# Reading a minibinder interface, edit by edit

The surface this binder covers mixes greasy strand residues, a short stretch of helix and loops bearing polar side chains. It belongs to the UPF0301 protein Cgl3084/cg3414 of Corynebacterium glutamicum.

Target: MERNEVAPGMLLVAAPDMASEDFERSIVLIIEHSPATTFGVNISSRSDVAVANVLPEWVDLTSKPQALYIGGPLSQQAVVGLGVTKPGVDIENSTSFNKLANRLVHVDLRSAPEDVADDLEGMRFFAGYAEWAPGQLNEEIEQGDWFVTPALPSDIIAPGRVDIWGDVMRRQAMPLPLYSTFPSDPSDN

Starting binder, 66 residues: MFGLELDEPGLLVLMKSFFRRKIDAESATSPGSDDERWEKLLKQFRKVFPDASDELIKAFQKFFNR

All structures and binding effects here are computed predictions, not laboratory findings. Each round edits the binder's working design, the best so far, and is compared with it.

## Round 1: L4Y

Binder loop residue L4 touches target L109 and forms a backbone hydrogen bond with target V79. Does L4Y make the binder less sticky?

Prediction: No, about equally sticky. The working design stays.

Tyrosine keeps both interactions and also reaches target L55 and R110. The backbone bond, available to either residue, may matter more than extra bulk.

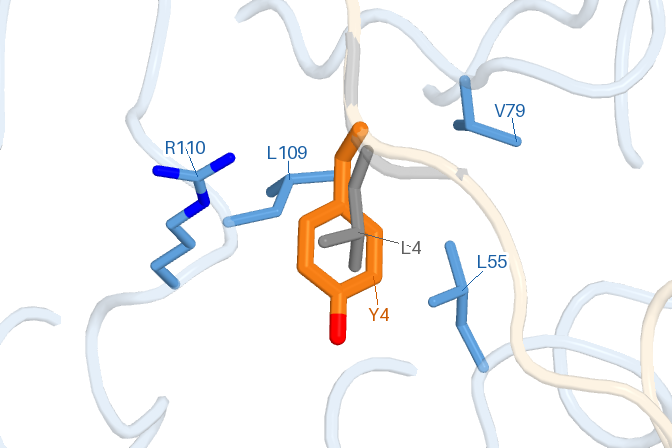
L4Y by target L55, V79, L109 and R110, with the old side chain gray, the new one orange and target residues blue. In every panel, a dashed line is a polar contact in that particular model; the text follows the consensus of the predictions, so the two can differ.

## Round 2: L6M

In the same loop, L6 rests against target V54, L55 and V79, its backbone bonded to target Q77. Is L6M a stronger binder or a weaker one?

Prediction: A weaker one, so it is dropped.

The variant cannot be placed confidently. Methionine is also hydrophobic, which suggests that leucine's branched shape matters.

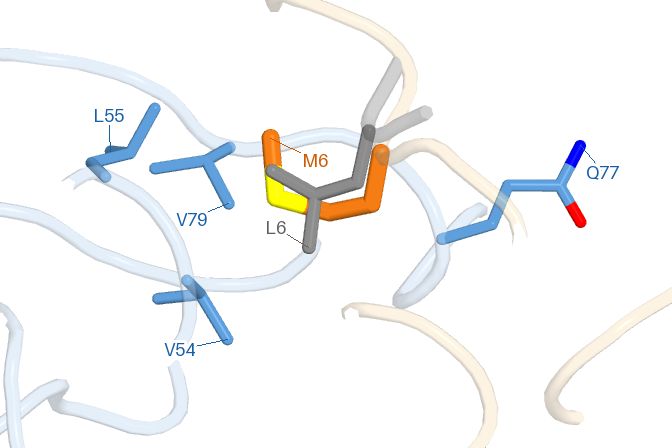
L6M beside target V54, L55, Q77 and V79.

## Round 3: G3A, E5P and K58E

Loop residue G3 grazes target A78, V79 and V80, and E5 lies against target Q77. K58, in the third helix, has no steady contact. Would binding be better or worse after G3A, E5P and K58E?

Prediction: Better. All three enter the working design.

A3 packs against target A78, P5 only brushes target Q77 and A78, and E58 stays off the interface. Binder M1 gains target R110. Alanine and proline may stiffen the loop, but no edit can take individual credit.

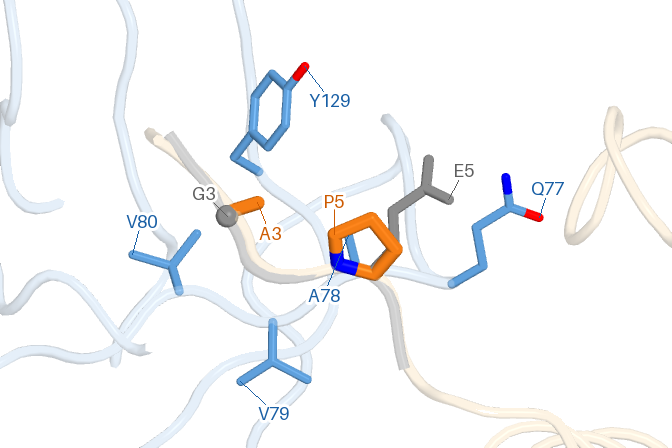
G3A and E5P near target Q77, A78, V79, V80 and Y129.

## Round 4: F2M, L6M and V13A

Loop residue F2 now nestles among target I31, F39, V80 and Y129, hydrogen bonding to target H106 through backbone. L6 holds its hydrophobic patch, and first-helix V13 touches target N53 and V54. Should we prioritize F2M, L6M and V13A for making?

Prediction: No, binding falls steeply.

No reliable pose emerges. L6M was already unfavorable alone, and losing an aromatic ring and shrinking V13 may compound the damage.

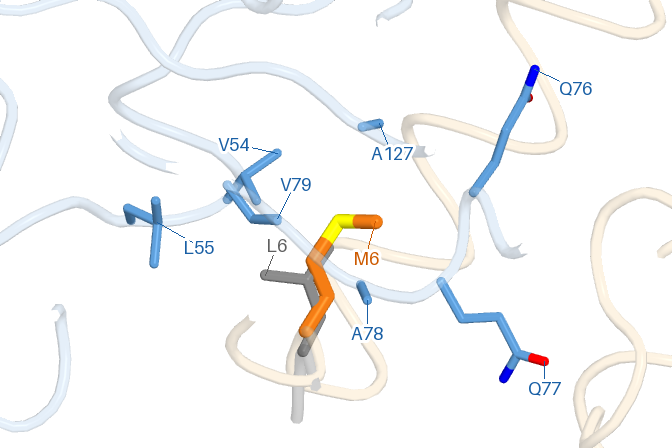
L6M among target V54, L55, Q76, Q77, A78, V79 and A127.

## Round 5: A3I

The methyl group of A3 sits against target A78. Does A3I make the binder less sticky?

Prediction: Yes, far less. Alanine stays.

The binder's placement becomes uncertain. A bulky, beta-branched side chain probably cannot fit where the loop runs so close to the target.

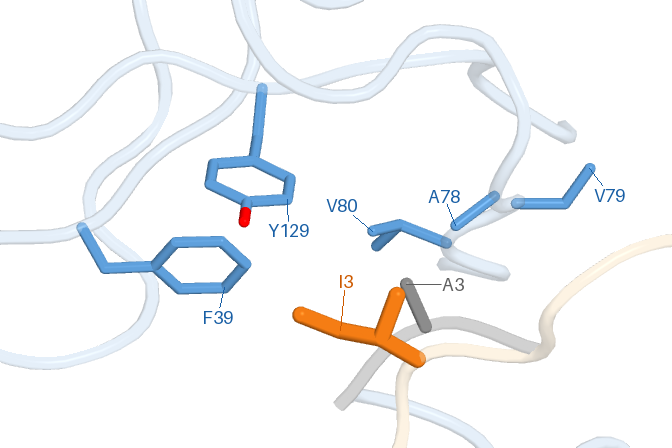
A3I near target F39, A78, V79, V80 and Y129.

## Round 6: F49Y

Binder F49, in the loop after the second helix, leans on target Q77. Is F49Y stronger or weaker?

Prediction: Weaker, and it is set aside.

Tyrosine touches target Q76 as well as Q77. Far away, binder F2 trades target I31 and F39 for R110, while M1 does the reverse. Displacing that ring may be the cost, though the link to the added hydroxyl is unclear.

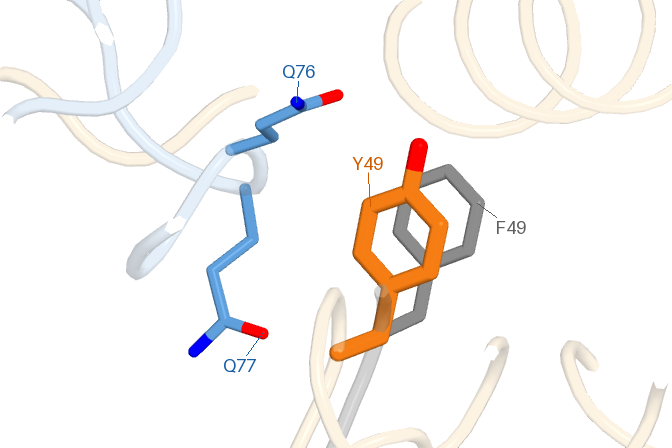
F49Y beside target Q76 and Q77.

## Round 7: M1R, L6K and L14K

M1 lies along target R110, L6 against target V54, L55 and V79, and first-helix L14 against target V49. Would M1R, L6K and L14K bind better or worse?

Prediction: Much worse. None is kept.

There is no dependable pose to inspect. Lysines would bring charge into greasy patches, and arginine could repel target R110, but these effects cannot be separated.

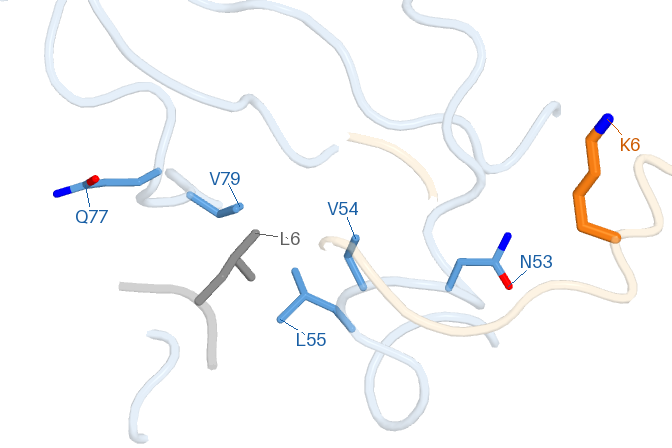
L6K, laid onto the earlier design's pose, by target N53, V54, L55, Q77 and V79.

## Round 8: M1L

M1, at the tip of the chain, touches target R110. Does M1L deserve priority?

Prediction: No, binding falls. Methionine stays.

Leucine still touches target R110. Binder F18 loses target I70, while binder L14 and F49 gain target L68 and Q76, respectively. These contacts offer no clear explanation.

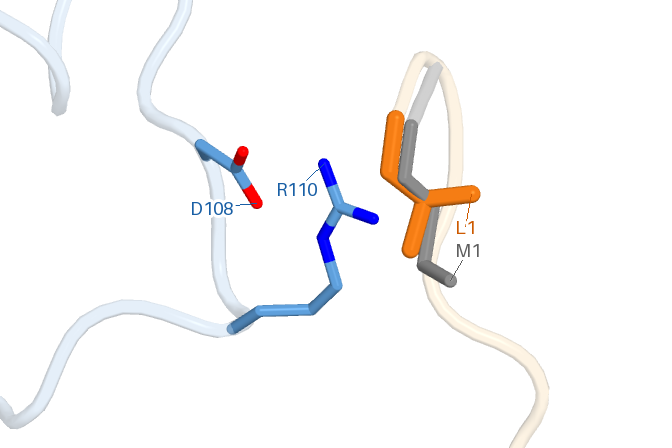
M1L near target D108 and R110.

## Round 9: G10L

G10, in the first helix, just skims target V54. Is the binder less sticky with G10L?

Prediction: Yes, less sticky. The edit is dropped.

Leucine meets target N53 and V54, but the pose shifts. Binder K22 gains a salt bridge to target D22, while F2 loses target I31 and F39 and M1 loses target R110. Leucine seems too large for the gap.

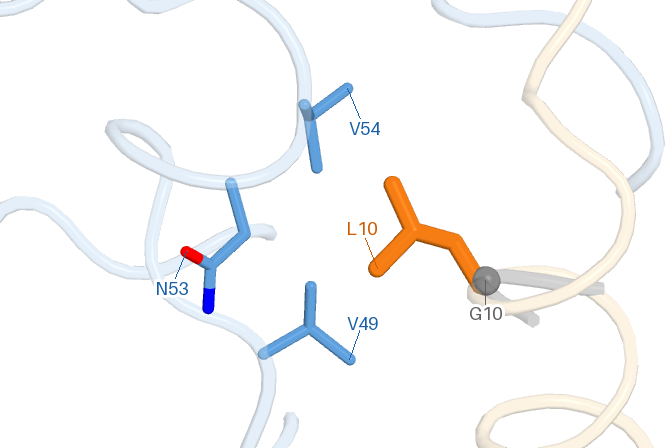
G10L by target V49, N53 and V54, with the old binder laid onto the new pose.

## Round 10: F2M, A3D and V13A

F2 occupies its hydrophobic cluster, A3 touches target A78, and V13 touches target N53 and V54. Do F2M, A3D and V13A give a stronger binder or a weaker one?

Prediction: A far weaker one. The working design stands.

The binder moves: M2 now meets target D108, D3 target V79, and A13 target V49. Binder L6 loses target L55. Leaving the F2 site and putting charge at position 3 are both plausible costs.

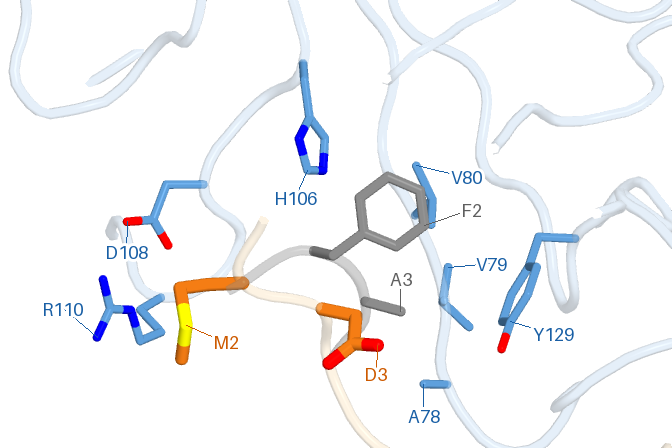
F2M and A3D among target A78, V79, V80, H106, D108, R110 and Y129.

## Round 11: A3L, L4W and S17Y

A3 touches target A78, L4 meets target V79 and L109, and first-helix S17 hydrogen bonds to target D48. Better or worse after A3L, L4W and S17Y?

Prediction: Far worse. All are discarded.

No convincing pose is found. Every edit adds bulk; given A3I, crowding at position 3 is a reasonable suspect, though not isolated here.

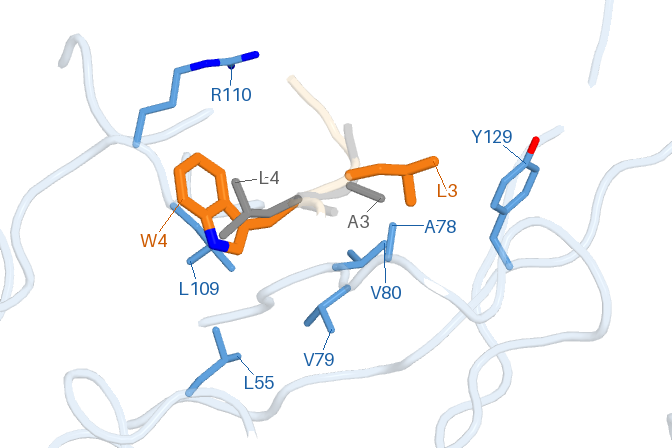
A3L and L4W near target L55, A78, V79, V80, L109, R110 and Y129.

## Round 12: L14I

L14 extends from the first helix to target V49. Should L14I go high on our list?

Prediction: No, binding declines. Leucine stays.

Isoleucine touches target V49, V54 and L68, but binder F18 loses target I70. Beta-branching suits helices less well and may disturb neighboring packing, despite the wider contact.

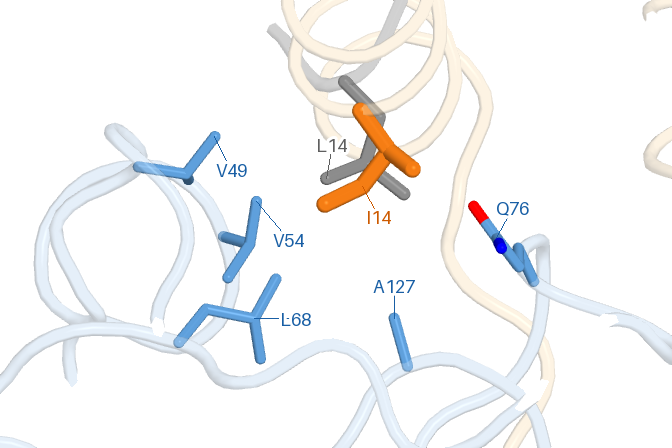
L14I among target V49, V54, L68, Q76 and A127.

## Round 13: F2L, L6Y and L14Q

F2 contacts target I31, F39, V80 and Y129; L6, target V54, L55 and V79; and L14, target V49. Do F2L, L6Y and L14Q reduce stickiness?

Prediction: Yes, greatly. None carries forward.

The pose is left unresolved. The hydrophobic contacts become, respectively, smaller, bulkier and polar, and any of these could contribute.

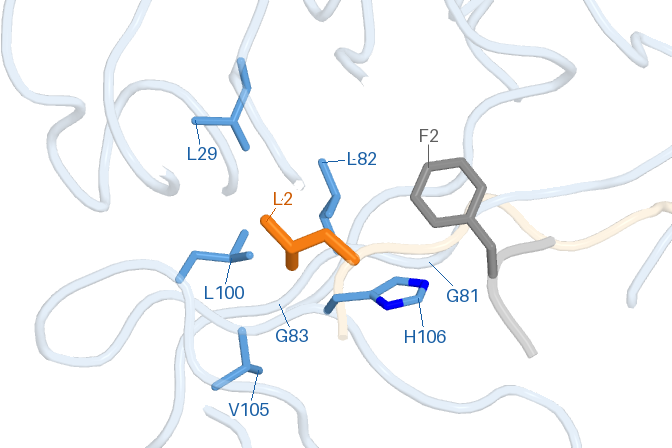
F2L, laid onto the earlier design's pose, near target L29, G81, L82, G83, L100, V105 and H106.

## Round 14: L11M

L11, in the first helix, rests on target Q77. Is L11M stronger or weaker?

Prediction: Neither; it binds about equivalently. Leucine remains.

Methionine only grazes target Q77, suggesting that close packing from this position contributes little.

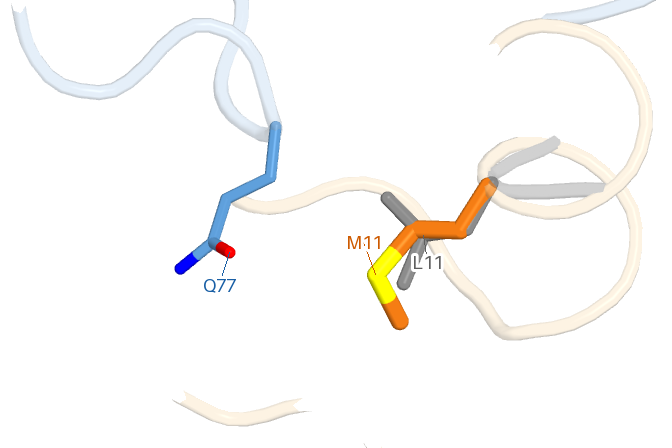
L11M beside target Q77.

## Round 15: V48S

Binder V48, in the second helix, presses against target Q76. Would V48S bind better or worse?

Prediction: Better. Serine joins the working design.

S48 keeps that contact, hydrogen bonds to target Q76, and forms backbone-to-backbone bonds with target Q76 and Q77. Binder F18 gains target S47 and A127, while L14 moves from target V49 to L68. A small polar residue probably lets the helix approach this polar loop more closely.

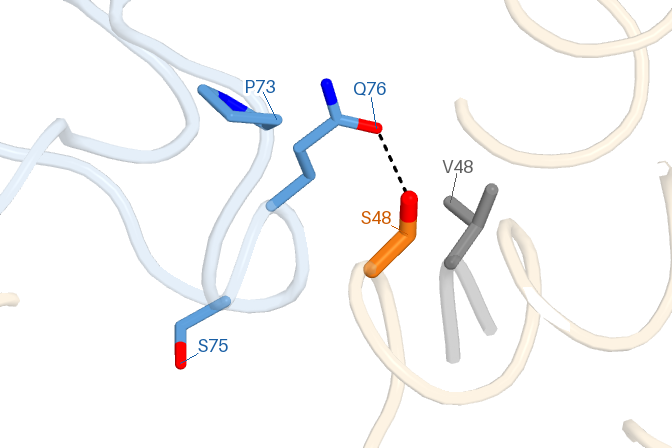
V48S by target P73, S75 and Q76.

## Round 16: G10A

G10 still makes only glancing contact with target V54. Should we prioritize G10A?

Prediction: Yes, binding rises. Alanine is carried forward.

A10 packs against target V54, which binder L6 and V13 cease to touch. A methyl group seems to fill the gap that leucine overfilled, and alanine also favors a helix more than glycine does.

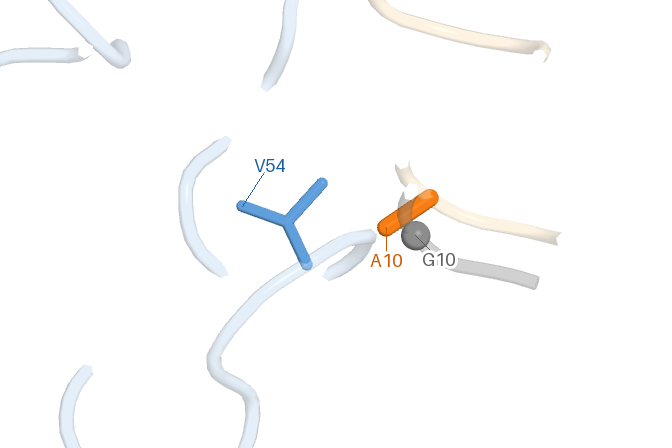
G10A beside target V54.

## Round 17: L4Y

With S48 and A10 in place, L4 still touches target L109 and bonds to the backbone of target V79. Does L4Y now reduce stickiness?

Prediction: No, it is about the same. Leucine stays.

Tyrosine again adds target L55 and R110 while preserving the backbone bond. The position appears to have room for a ring without rewarding it.

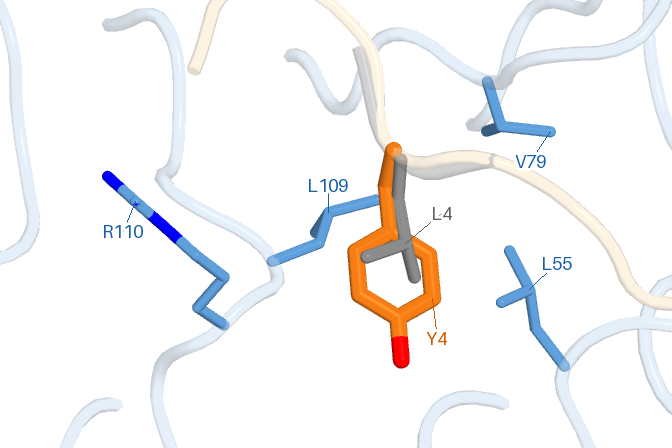
L4Y by target L55, V79, L109 and R110.

## Round 18: M1L

M1 still lies against target R110. In this working design, is M1L stronger or weaker?

Prediction: Neither; it is roughly equivalent, and methionine is retained.

Leucine keeps the contact, though binder K22 loses its salt bridge to target D22. The edit was unfavorable earlier, so its effect may depend on the surrounding design.

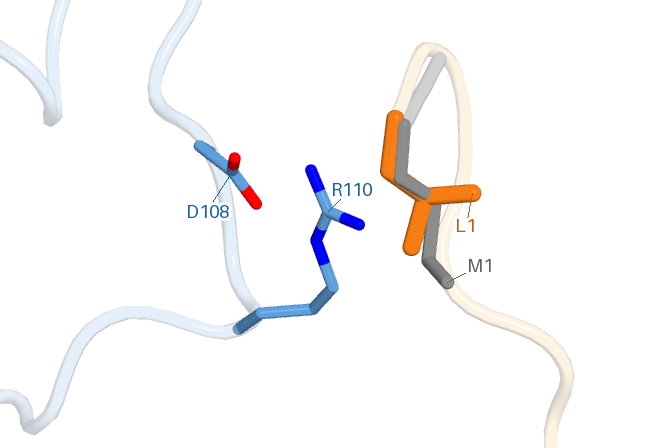
M1L near target D108 and R110.

## The resulting design

The overall best comes from round 16 and carries G3A, E5P, G10A, V48S and K58E. It is predicted to bind far better than the start, with a confidently modelled interface.

Final binder: MFALPLDEPALLVLMKSFFRRKIDAESATSPGSDDERWEKLLKQFRKSFPDASDELIEAFQKFFNR

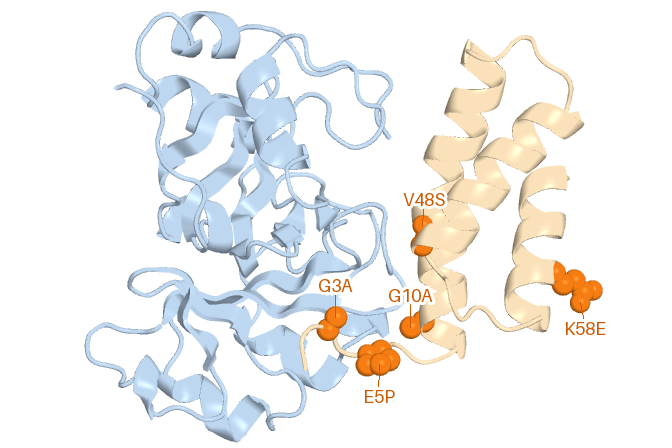
The final complex, target pale blue and binder pale orange, with side chains that differ from the start as orange spheres.

## What does this target want?

The predictions favor an opening loop that hydrogen bonds through backbone to target Q77, V79 and H106. Binder F2 supplies an aromatic ring to target I31, F39, V80 and Y129, though it was only ever replaced alongside other edits. Position 6 prefers leucine, against target L55 and V79. Position 3 appears to need a small residue, while position 4 accepts leucine or tyrosine.

Along the first helix, the modelled interface favors alanine at 10 against target V54 and leucine at 14 against target L68. Binder F18 covers target I70 and A127, and binder S17 bonds to target D48. Binder R20, K22 and K40 form salt bridges with target D48, D22 and E21, respectively, although none was tested by an edit. At target Q76 and Q77, the predictions favor a small, polar serine at binder position 48, followed by phenylalanine rather than tyrosine.

They argue against bulk at 3 and 10, beta-branching at 14 and, more tentatively, charge in the hydrophobic patches. Close fit and hydrogen bonding fare better in these predictions than simply touching more of the target.